Client: How does the starting design, a 93-residue minibinder, sit on this bacterial asparaginase?

Target: MSEIFIHKTRGSIVECMHRGDAVVTSPGGEILALSGDAYKYTYFRSSAKPMQALNVILSGAAERFVICSSHYAEDCHLQAVRSILAKCGLTVADLQSGVARSIRPEIAFAQAEAGIQPMPLLSDCSGKHSGMLATCIARGYPIQGYLNPSHPVQQEILRIIADICLYPIEKIGIGVDGCNVAVFALPIYNMAVGFARLANPDYLPQAYKSPAIQIFSSMTTHPKMVSGTGGFCTALMQATKGRMIGKIGAQGVYCIGIREPELGIALKIEDGAPGTASLAAMHILRELDLLSDDEYQELEQYHHPAILNDDGLIVGEARAVFGLQINSASGERGDGVVKC

Starting binder: GFDFGAPNLEIIPFQIDVLSYRKDPDNPNRRFVEMNHIAEVYVPTDDGEYDQAPAELDMEVTFVRDPDDPRWREESSRILSGRELEQLEVLVS

Backbone model:
């Protein structure tokens, strides 16, 4: 059963509540902490993108990190997408990410002021699409229908998710996301296991170890490629300097993989309200003492966001109100706090 | 029925377009911009939860920048009009 995770206030009065489920696992699959239903079944959404990028590397389509989607269409993102497409003999015309501008209003306006027209390249998902197209070229698959769940490129991604997350492939739910691509549903427990193993690849099957090392390194070395300037995923990876990867998914999903200690975190905010997934993630990281004081100070704005009215005045705050049930996964009993 | 004028309404855009813009004649580092958002909209309910629905919104957004910084930031925004979308209308996001 989901728990109340977040209160949003107006003045001193709680005005809104947001329910969620969260789980923290070892790479071996032990539950170390939880709140609500550790097995909440939900779509992975964009949190699956590191595993989608892993397939691009496995296929030989790219030597280096493939851009994760949810980008803000900054120059670095556009240059990366164009480069991927050019190396496989494709152009932006082959993208089926939909005609779009940046999902950041200020960047969308800057594009319009510069005379840049909406186009598929500017979609926040164009990086994911370019990786899938490049994989198709490397594998000799047709590029037509690359978005369909039955297409071989989508079936390879599905198998990678099942293998990394330790979840039976036949139980993975299939839907279509806002970028017209197949998306996959599984319990948040398995998402946490998958991210723990991405961060700690010695726990993965041999074929996935080197690609997972490369994906983790690329995300932590170039966090701006994951979401963009000012995004929480970018901020988290910048502050933790190679210890963690984090990836937001639409509708309140967040996943984190951690090396020191070796952990995975996955959560789902039931209603998907803005800013709630990052707040819940920050609360878990803080409660489990997974951030140094300096790292926390750099990220504190995401843990205690102010609520502003239309004039920019502070009228309330959002705050975490959930606790974690601590399990004695390492054989310890009764101490209450999970530290690795 | 969403009340797009409700206080505390929250918006997560997943598609944005720019309809028009004009310079502030008194501040060269301010712009008044009309934008269209396809967005998930959240409205607080009396029982302390949210109603949510996809919507198409016409927005007025004011952007400012520091004189030596080309990057815009949002100063303010408001909804000019909105309509709730049916599931089939959200196909491009």
């Amino acid at each position: 059963m989901s728990e109340i995770f977040i209160h949003k206030t107006r003045g001193s009065i709680v005005e809104c509540m947001h329910r969620g489920d969260a789980v923290v696992t070892s790479p071996g699959g032990e539950i170390l902490a939880l709140s609500g239903d550790a097995y909440k079944y939900t779509y992975f959404r964009s949190s699956a993108k590191p595993m989608q990028a892993l397939n691009v590397i496995l296929s030989g389509a790219a030597e280096r990190f493939v851009i994760c989607s949810s980008h803000y269409a900054e120059d670095c993102h556009l240059q990366a997408v164009r480069s991927i497409l050019a190396k496989c003999g494709l152009t932006v015309a082959d993208l089926q990410s939909g005609v779009a501008r940046s999902i950041r209003p200020e960047i969308a306006f800057a594009q319009a002021e510069a005379g840049i027209q909406p186009m598929p390249l500017l979609s926040d998902c164009s990086g994911k699409h370019s990786g899938m197209l490049a994989t198709c070229i490397a594998r000799g698959y047709p590029i037509q229908g690359y978005l369909n769940p039955s297409h071989p490129v989508q079936q390879e991604i599905l198998r990678i998710i099942a293998d990394i997350c330790l979840y039976p492939i036949e139980k993975i739910g299939i839907g279509v996301d806002g970028c017209n691509v197949a998306v996959f549903a599984l319990p948040i427990y398995n998402m946490a296991v998958g991210f723990a193993r991405l961060a700690n690849p010695d726990y993965l099957p041999q074929a996935y170890k080197s690609p997972a090392i490369q994906i983790f390194s690329s995300m932590t070395t170039h966090p701006k490629m994951v979401s963009g300037t000012g995004g929480f995923c970018t901020a988290l990876m910048q502050a933790t300097k190679g210890r963690m990867i984090g990836k937001i998914g639409a509708q309140g999903v967040y996943c984190i993989g951690i090396r020191e200690p070796e952990l995975g975190i996955a959560l789902k905010i039931e209603d998907g309200a803005p800013g709630t997934a990052s707040l819940a993630a920050m609360h878990i990281l803080r409660e489990l003492d997974l951030l140094s004081d300096d790292e926390y100070q750099e990220l504190e704005q995401y843990h205690h966001p102010a609520i502003l009215n239309d004039d920019g005045l502070i009228v309330g705050e959002a705050r975490a109100v959930f606790g974690l049930q601590i399990n004695s996964a390492s054989g310890e009993r009764g101490d209450g706090v999970v530290k690795c | 029925g969403f009340d797009f004028g409700a206080p505390n309404l929250e918006i997560i855009p997943f598609q944005i377009d720019v309809l028009s813009y004009r310079k502030d004649p008194d501040n060269p580092n301010r712009r008044f911009v009309e934008m269209n958002h396809i967005a998930e909209v959240y409205v607080p309910t009396d029982d302390g939860e949210y109603d949510q629905a996809p919507a198409e919104l016409d927005m007025e957004v004011t952007f400012v920048r520091d004189p030596d910084d080309p990057r815009w930031r949002e100063e303010s925004s408001r909804i000019l009009s909105g309509r709730e979308l049916e599931q089939l209308e959200v196909l491009v996001s």

Consultant: All structures and outcomes here are model predictions, and real binding may differ. The binder's strands cover two patches. Its Ile16, Val18, Tyr21, Arg31, Val33, Met35 and Phe63, with the loop residue Trp72, lie against the target helix bearing Pro105, Phe109 and Glu113. Nearby, binder Tyr42 rests on the target's Asp271–Pro274 loop, while binder Gly48 pairs backbones with target Met17.

Client: What does p.Pro7Asp/p.Asn8Asp/p.Ile12Val/p.Glu89Asn do?

Consultant: This mutant outperforms the start in silico and becomes the incumbent. Binder residue 8 loses its hydrogen bond to target Arg10 and puts a negative charge near target Glu15. The smaller Val12 keeps target Pro274 but leaves Ala273, and positions 7 and 89 make no lasting contact. Binder Ser93 gains hydrogen bonds to target Ser46 and Asp124, which may help, but no single substitution can take the credit.

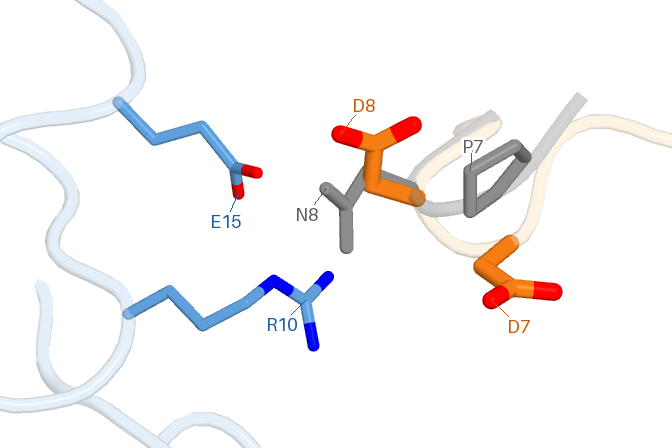
Binder p.Asn8Asp and p.Pro7Asp near target Arg10 and Glu15, with old side chains gray, new ones orange and target residues blue. The close-ups each come from a single predicted structure, whose polar contacts are dashed; some don't hold up in repeat predictions, and the text doesn't count them.

Client: And p.Gln15Ile/p.Ile16Trp/p.Pro44Tyr?

Consultant: Predicted binding is greatly reduced. On the first strand, Ile15 loses a faint touch on target Val99, while Trp16 keeps target Ile103 and Pro105 but exchanges Ala108 for Ser102 and Arg104. Tyr44 adds target Glu15 to Cys16, yet binder Tyr42 loses its hold on target Gly272. The bulkier rings may shift the binder's seating.

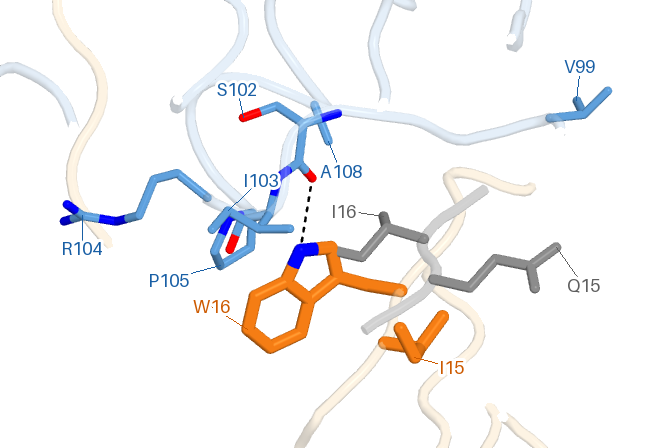
Binder p.Ile16Trp and p.Gln15Ile beside target Val99, Ile103, Pro105 and Ala108.

Client: How does p.Asp8Glu/p.Glu10Leu/p.Arg31Tyr/p.Gln52Asp fare?

Consultant: It underperforms badly in silico, with no reliable pose from which to read new contacts. Leu10 and Tyr31 cannot make the incumbent's salt bridges to target Lys8 and Glu113. Gln52 hydrogen-bonds to target Gln251 and the Asp271 backbone, and a shorter, acidic aspartate may suit that spot poorly.

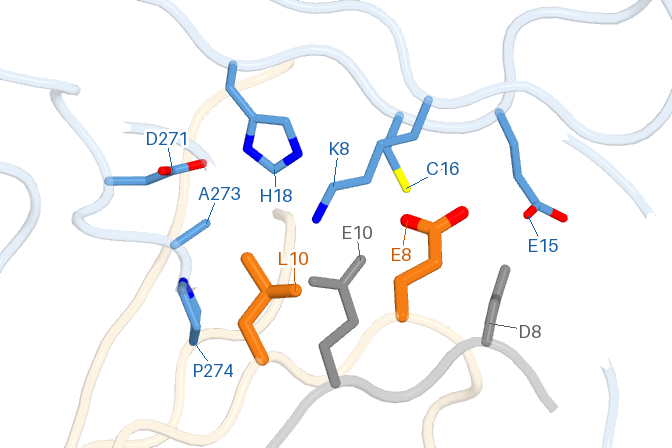
Binder p.Glu10Leu and p.Asp8Glu near target Lys8, Glu15 and Pro274.

Client: What about p.Leu91His?

Consultant: Predicted binding is essentially unchanged, so the incumbent stays. In the binder's tail, Leu91 only grazes target Asp177 and Gly178, whereas histidine packs against Gly178 and Cys179 and hydrogen-bonds to their backbone. The flexibility of a tail may limit what such contacts are worth.

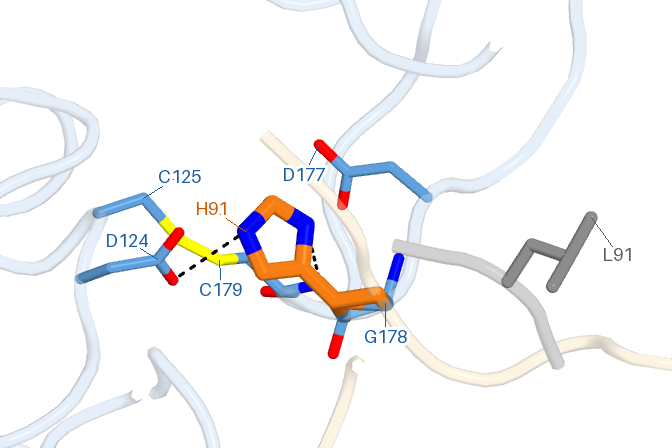
Binder p.Leu91His near target Asp177, Gly178 and Cys179, with the old binder overlaid on the new pose.

Client: What happens with p.Thr45Asn?

Consultant: It is predicted to bind more tightly and becomes the incumbent. Neither side chain at this second-strand position keeps contact with the target, but binder Glu49 gains a salt bridge to target Arg19. The benefit may be indirect, through the local backbone shape.

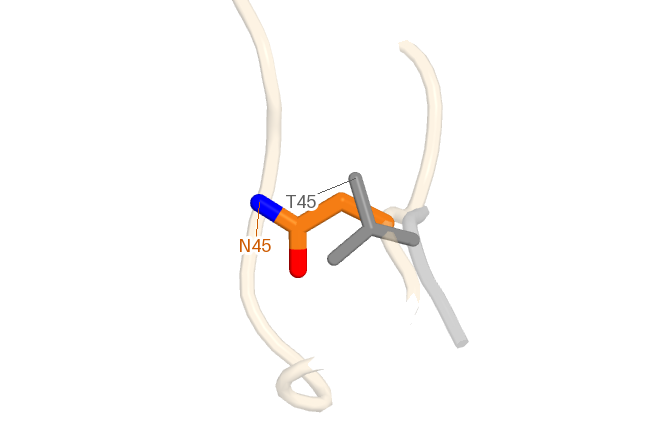
Binder p.Thr45Asn, with no target residue close enough to draw.

Client: And p.Ile16Trp/p.Asn89Trp/p.Val92Asp?

Consultant: These are predicted to be very damaging together. Trp16 again gives up target Ala108 and reaches toward Ser102 and Arg104, and Trp89 loses a slight touch on target Gly178. Asp92 replaces packing on target Arg45 with a salt bridge, but sits near the like-charged target Asp177. Trp16 is a suspect, since both mutants carrying it fare poorly.

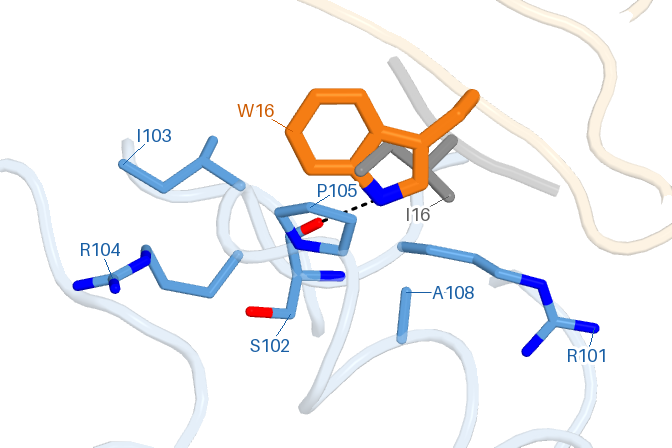
Binder p.Ile16Trp beside target Ser102, Ile103, Arg104, Pro105 and Ala108.

Client: What comes of p.Arg31Gln/p.Gly48Gln/p.Trp72Phe/p.Leu91Tyr?

Consultant: The mutant is predicted to bind far more weakly and cannot be placed with confidence. In the incumbent, Arg31 and Trp72 both lean on target Phe109 and engage Glu113. Glutamine lacks the charge and phenylalanine the hydrogen-bond donor, which may explain the drop, though the changes at 48 and 91 could contribute.

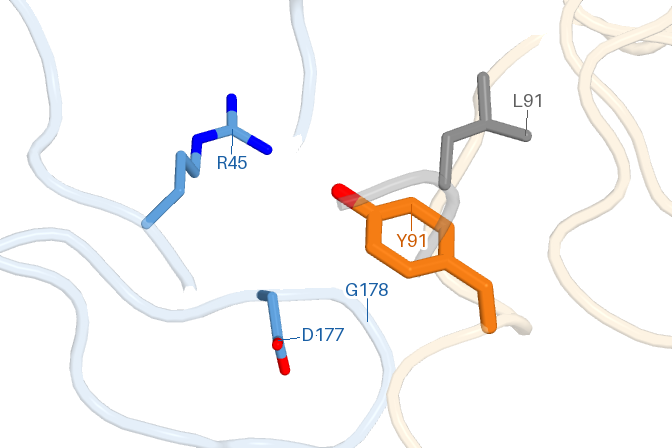
Binder p.Leu91Tyr, overlaid on the earlier pose, near target Arg45, Asp177 and Gly178.

Client: How about p.Ile16Tyr/p.Tyr42Ile/p.Trp72Arg/p.Val92Arg?

Consultant: Predicted binding falls sharply, and the pose is uncertain. The rings lost at 42 and 72 normally cover the target's Gly272–Pro274 stretch and its Phe109 and Ala110, respectively. Tyr16 may crowd the helix, and Arg92 could repel target Arg45, which valine rests on. These effects cannot be separated.

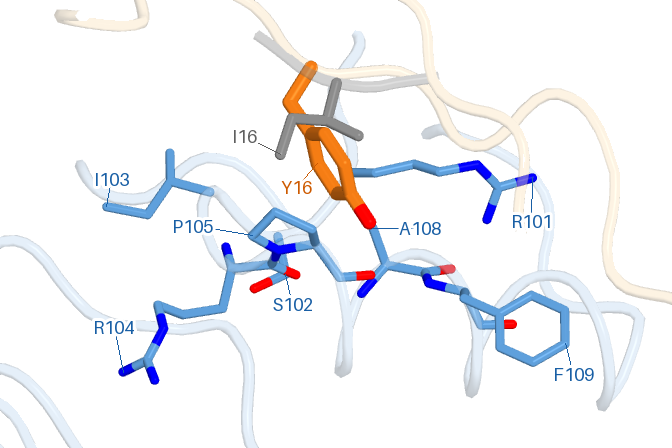
Binder p.Ile16Tyr, overlaid on the earlier pose, near target Ile103, Pro105 and Ala108.

Client: And p.Glu10Gln/p.Val12Gly/p.Arg31Tyr/p.Phe63His?

Consultant: It strongly underperforms the incumbent in silico, without a dependable pose. The charges that pair with target Lys8 and Glu113 are gone, as is the Val12 side chain on target Pro274. Histidine is also more polar than Phe63, so it probably suits the greasy surface of target Pro105 and Phe109 less well.

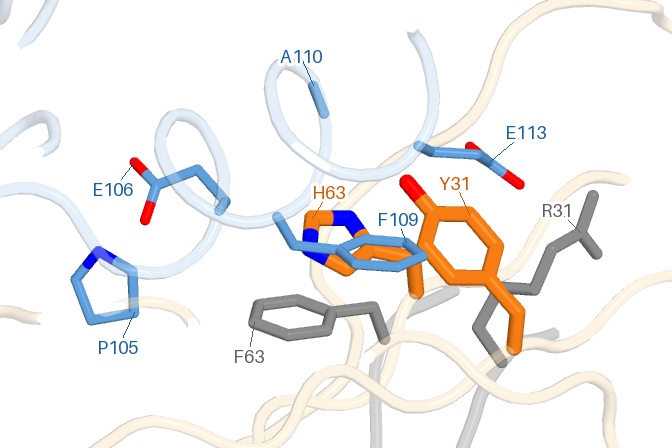
Binder p.Phe63His and p.Arg31Tyr, overlaid on the earlier pose, near target Pro105, Phe109 and Glu113.

Client: What does p.Glu10Leu/p.Ile16Phe/p.Val18Ala/p.Ser93Val do?

Consultant: It is predicted to be severely damaging, and no convincing placement emerges. Phe16 puts another ring where isoleucine fits, while Ala18 shortens the side chain that meets target Ala112, so helix packing plausibly suffers. Residue 10 also loses its charge, and the terminal residue 93 its hydroxyl.

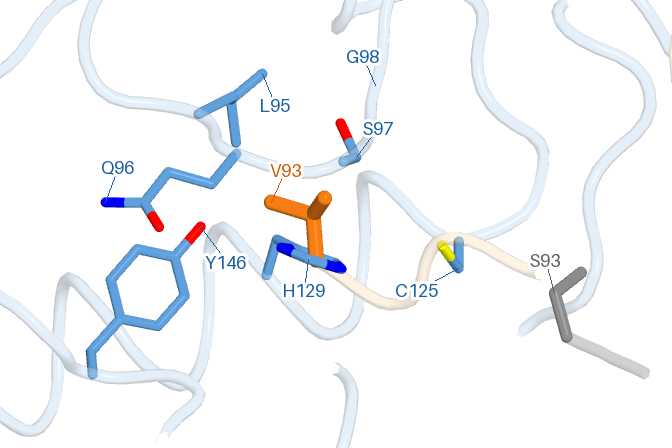
Binder p.Ser93Val, overlaid on the earlier pose, near target Gln96, Ser97 and Cys125.

Client: What about p.Asp69Ser?

Consultant: It is predicted to be tolerated, with no real gain, and is not kept. This binder loop position stays clear of the target with either side chain.

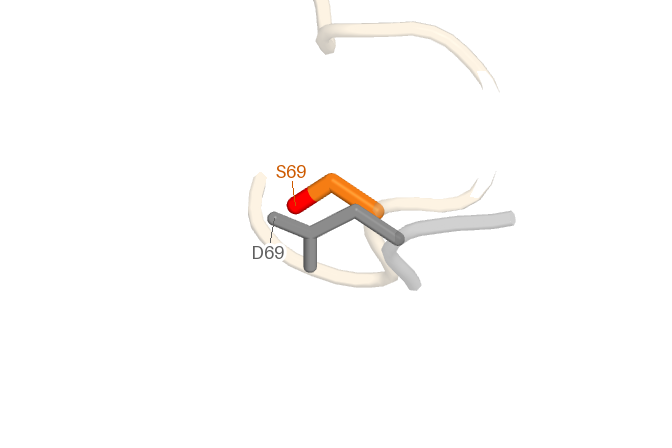
Binder p.Asp69Ser, with no target residue within drawing range.

Client: And p.Gly48Asn/p.Val90Asn/p.Val92Asp?

Consultant: Predicted binding stays about level, and the incumbent holds. Asn48 preserves the backbone bond to target Met17, so glycine appears dispensable. Asn90 goes from brushing target Gly178 to backbone pairing with Gly178 and Cys179. Asp92 leaves target Arg45 for a salt bridge with Lys128, perhaps offset by nearby Asp177. Its tolerance here points to the tryptophans in the earlier Asp92 mutant.

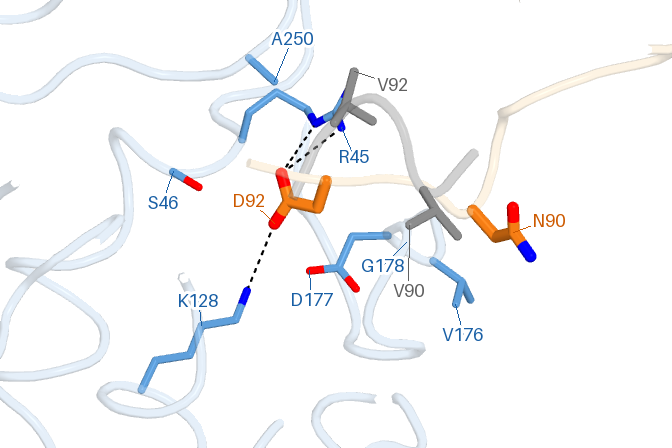
Binder p.Val92Asp and p.Val90Asn near target Arg45, Lys128, Asp177 and Gly178.

Client: How does p.Leu80Val do?

Consultant: It performs much like the incumbent in silico and is set aside. Neither residue at this fourth-strand position engages the target. Binder Val18 picks up target Phe109, to no evident benefit.

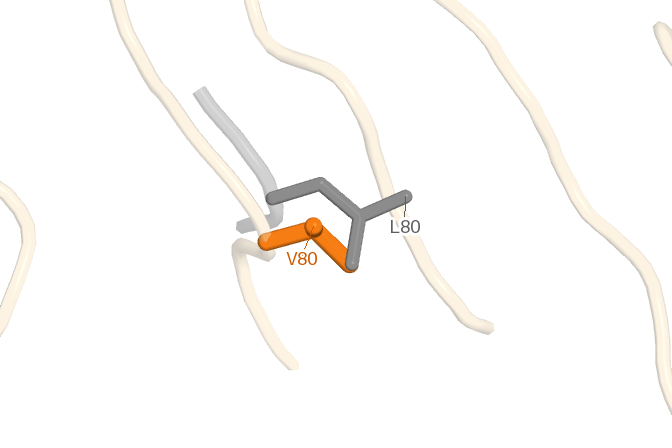
Binder p.Leu80Val, with no target residue near enough to show.

Client: What happens with p.Glu10Ala/p.Tyr42Trp/p.Val61Tyr?

Consultant: The combination is predicted to be advantageous and becomes the incumbent. Ala10 gives up the salt bridge to target Lys8 but stays on Pro274. Trp42 covers target Gly272–Pro274 as tyrosine does, with its hydrogen bond moving from the Gly272 backbone to that of Asp271, which binder Gln52 releases. Tyr61 reaches target Pro105, which valine does not. Rings pack well on proline, so broader coverage may drive the gain, though no substitution is isolated.

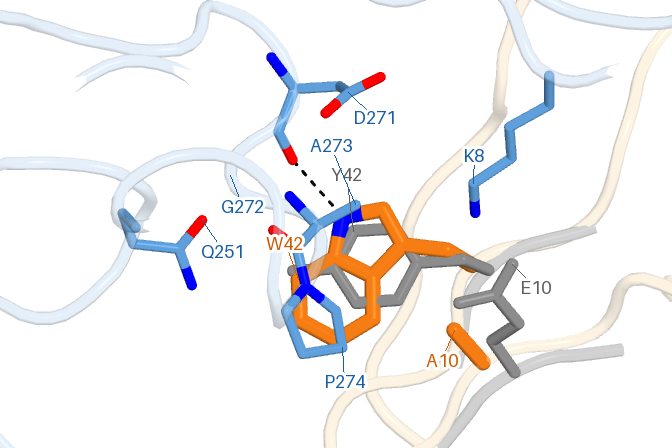
Binder p.Tyr42Trp and p.Glu10Ala near target Lys8 and Asp271–Pro274.

Client: And p.Glu49Leu?

Consultant: Predicted binding barely moves, so Glu49 stays. This third-strand residue trades a salt bridge with target Arg19 for packing on target Met17, apparently an even exchange. That bridge therefore seems unlikely to explain the Asn45 gain by itself.

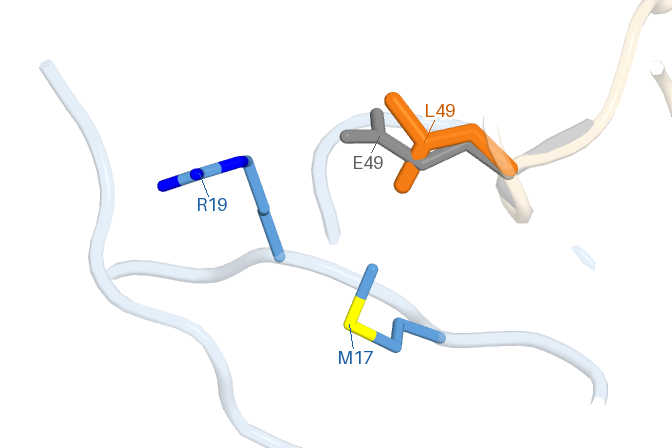
Binder p.Glu49Leu beside target Met17 and Arg19.

Client: What about p.Ile16Arg?

Consultant: It is predicted to bind much more weakly, with no trustworthy pose. Isoleucine nestles against target Ile103, Pro105 and Ala108, a nonpolar patch that probably rejects a long, charged side chain. Since every mutant with a ring here also fares badly, size may matter as well as polarity.

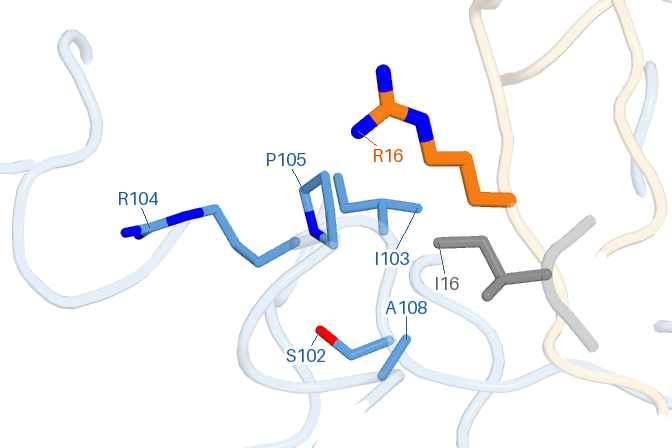
Binder p.Ile16Arg near target Ile103, Arg104, Pro105 and Ala108.

Client: Which design is best overall?

Consultant: The incumbent carrying p.Pro7Asp/p.Asn8Asp/p.Glu10Ala/p.Ile12Val/p.Tyr42Trp/p.Thr45Asn/p.Val61Tyr/p.Glu89Asn. It far outperforms the start in silico, with a confidently predicted interface in which binder Asp7 and Asp8 now form salt bridges to target Arg10 and Lys8.

Final binder: GFDFGADDLAIVPFQIDVLSYRKDPDNPNRRFVEMNHIAEVWVPNDDGEYDQAPAELDMEYTFVRDPDDPRWREESSRILSGRELEQLNVLVS

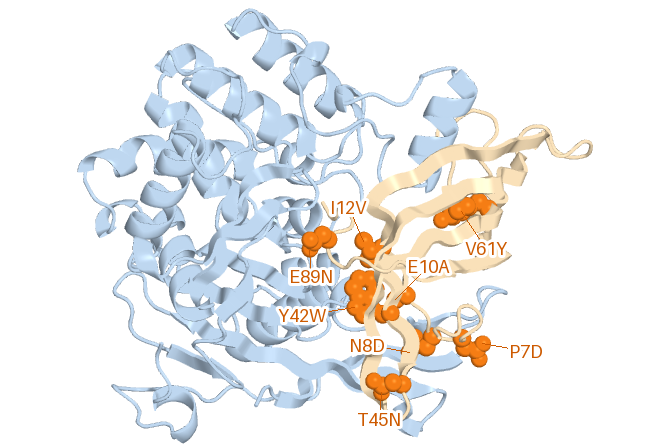
The final complex, with the target pale blue, the binder pale orange and side chains that differ from the start as orange spheres.

Client: So what does this target want from a binder?

Consultant: The predictions favor nonpolar coverage of the target's Pro105–Phe109 helix face: a compact isoleucine at binder position 16, supported by Val18, Val33, Met35 and rings at 21, 61 and 63. They favor keeping binder Arg31 and Trp72, which combine packing with polar bonds to target Glu113, although neither is changed alone.

At the other patch, they favor a hydrogen-bonding aromatic at binder 42 over target Gly272–Pro274, small nonpolar residues at 10 and 12, backbone pairing at 48, and Asn45 for reasons that remain unclear. Extra hydrogen bonds from the tail bring little by themselves. They disfavor arginine at 16 most clearly, and probably also rings there or the loss of Glu113's partners.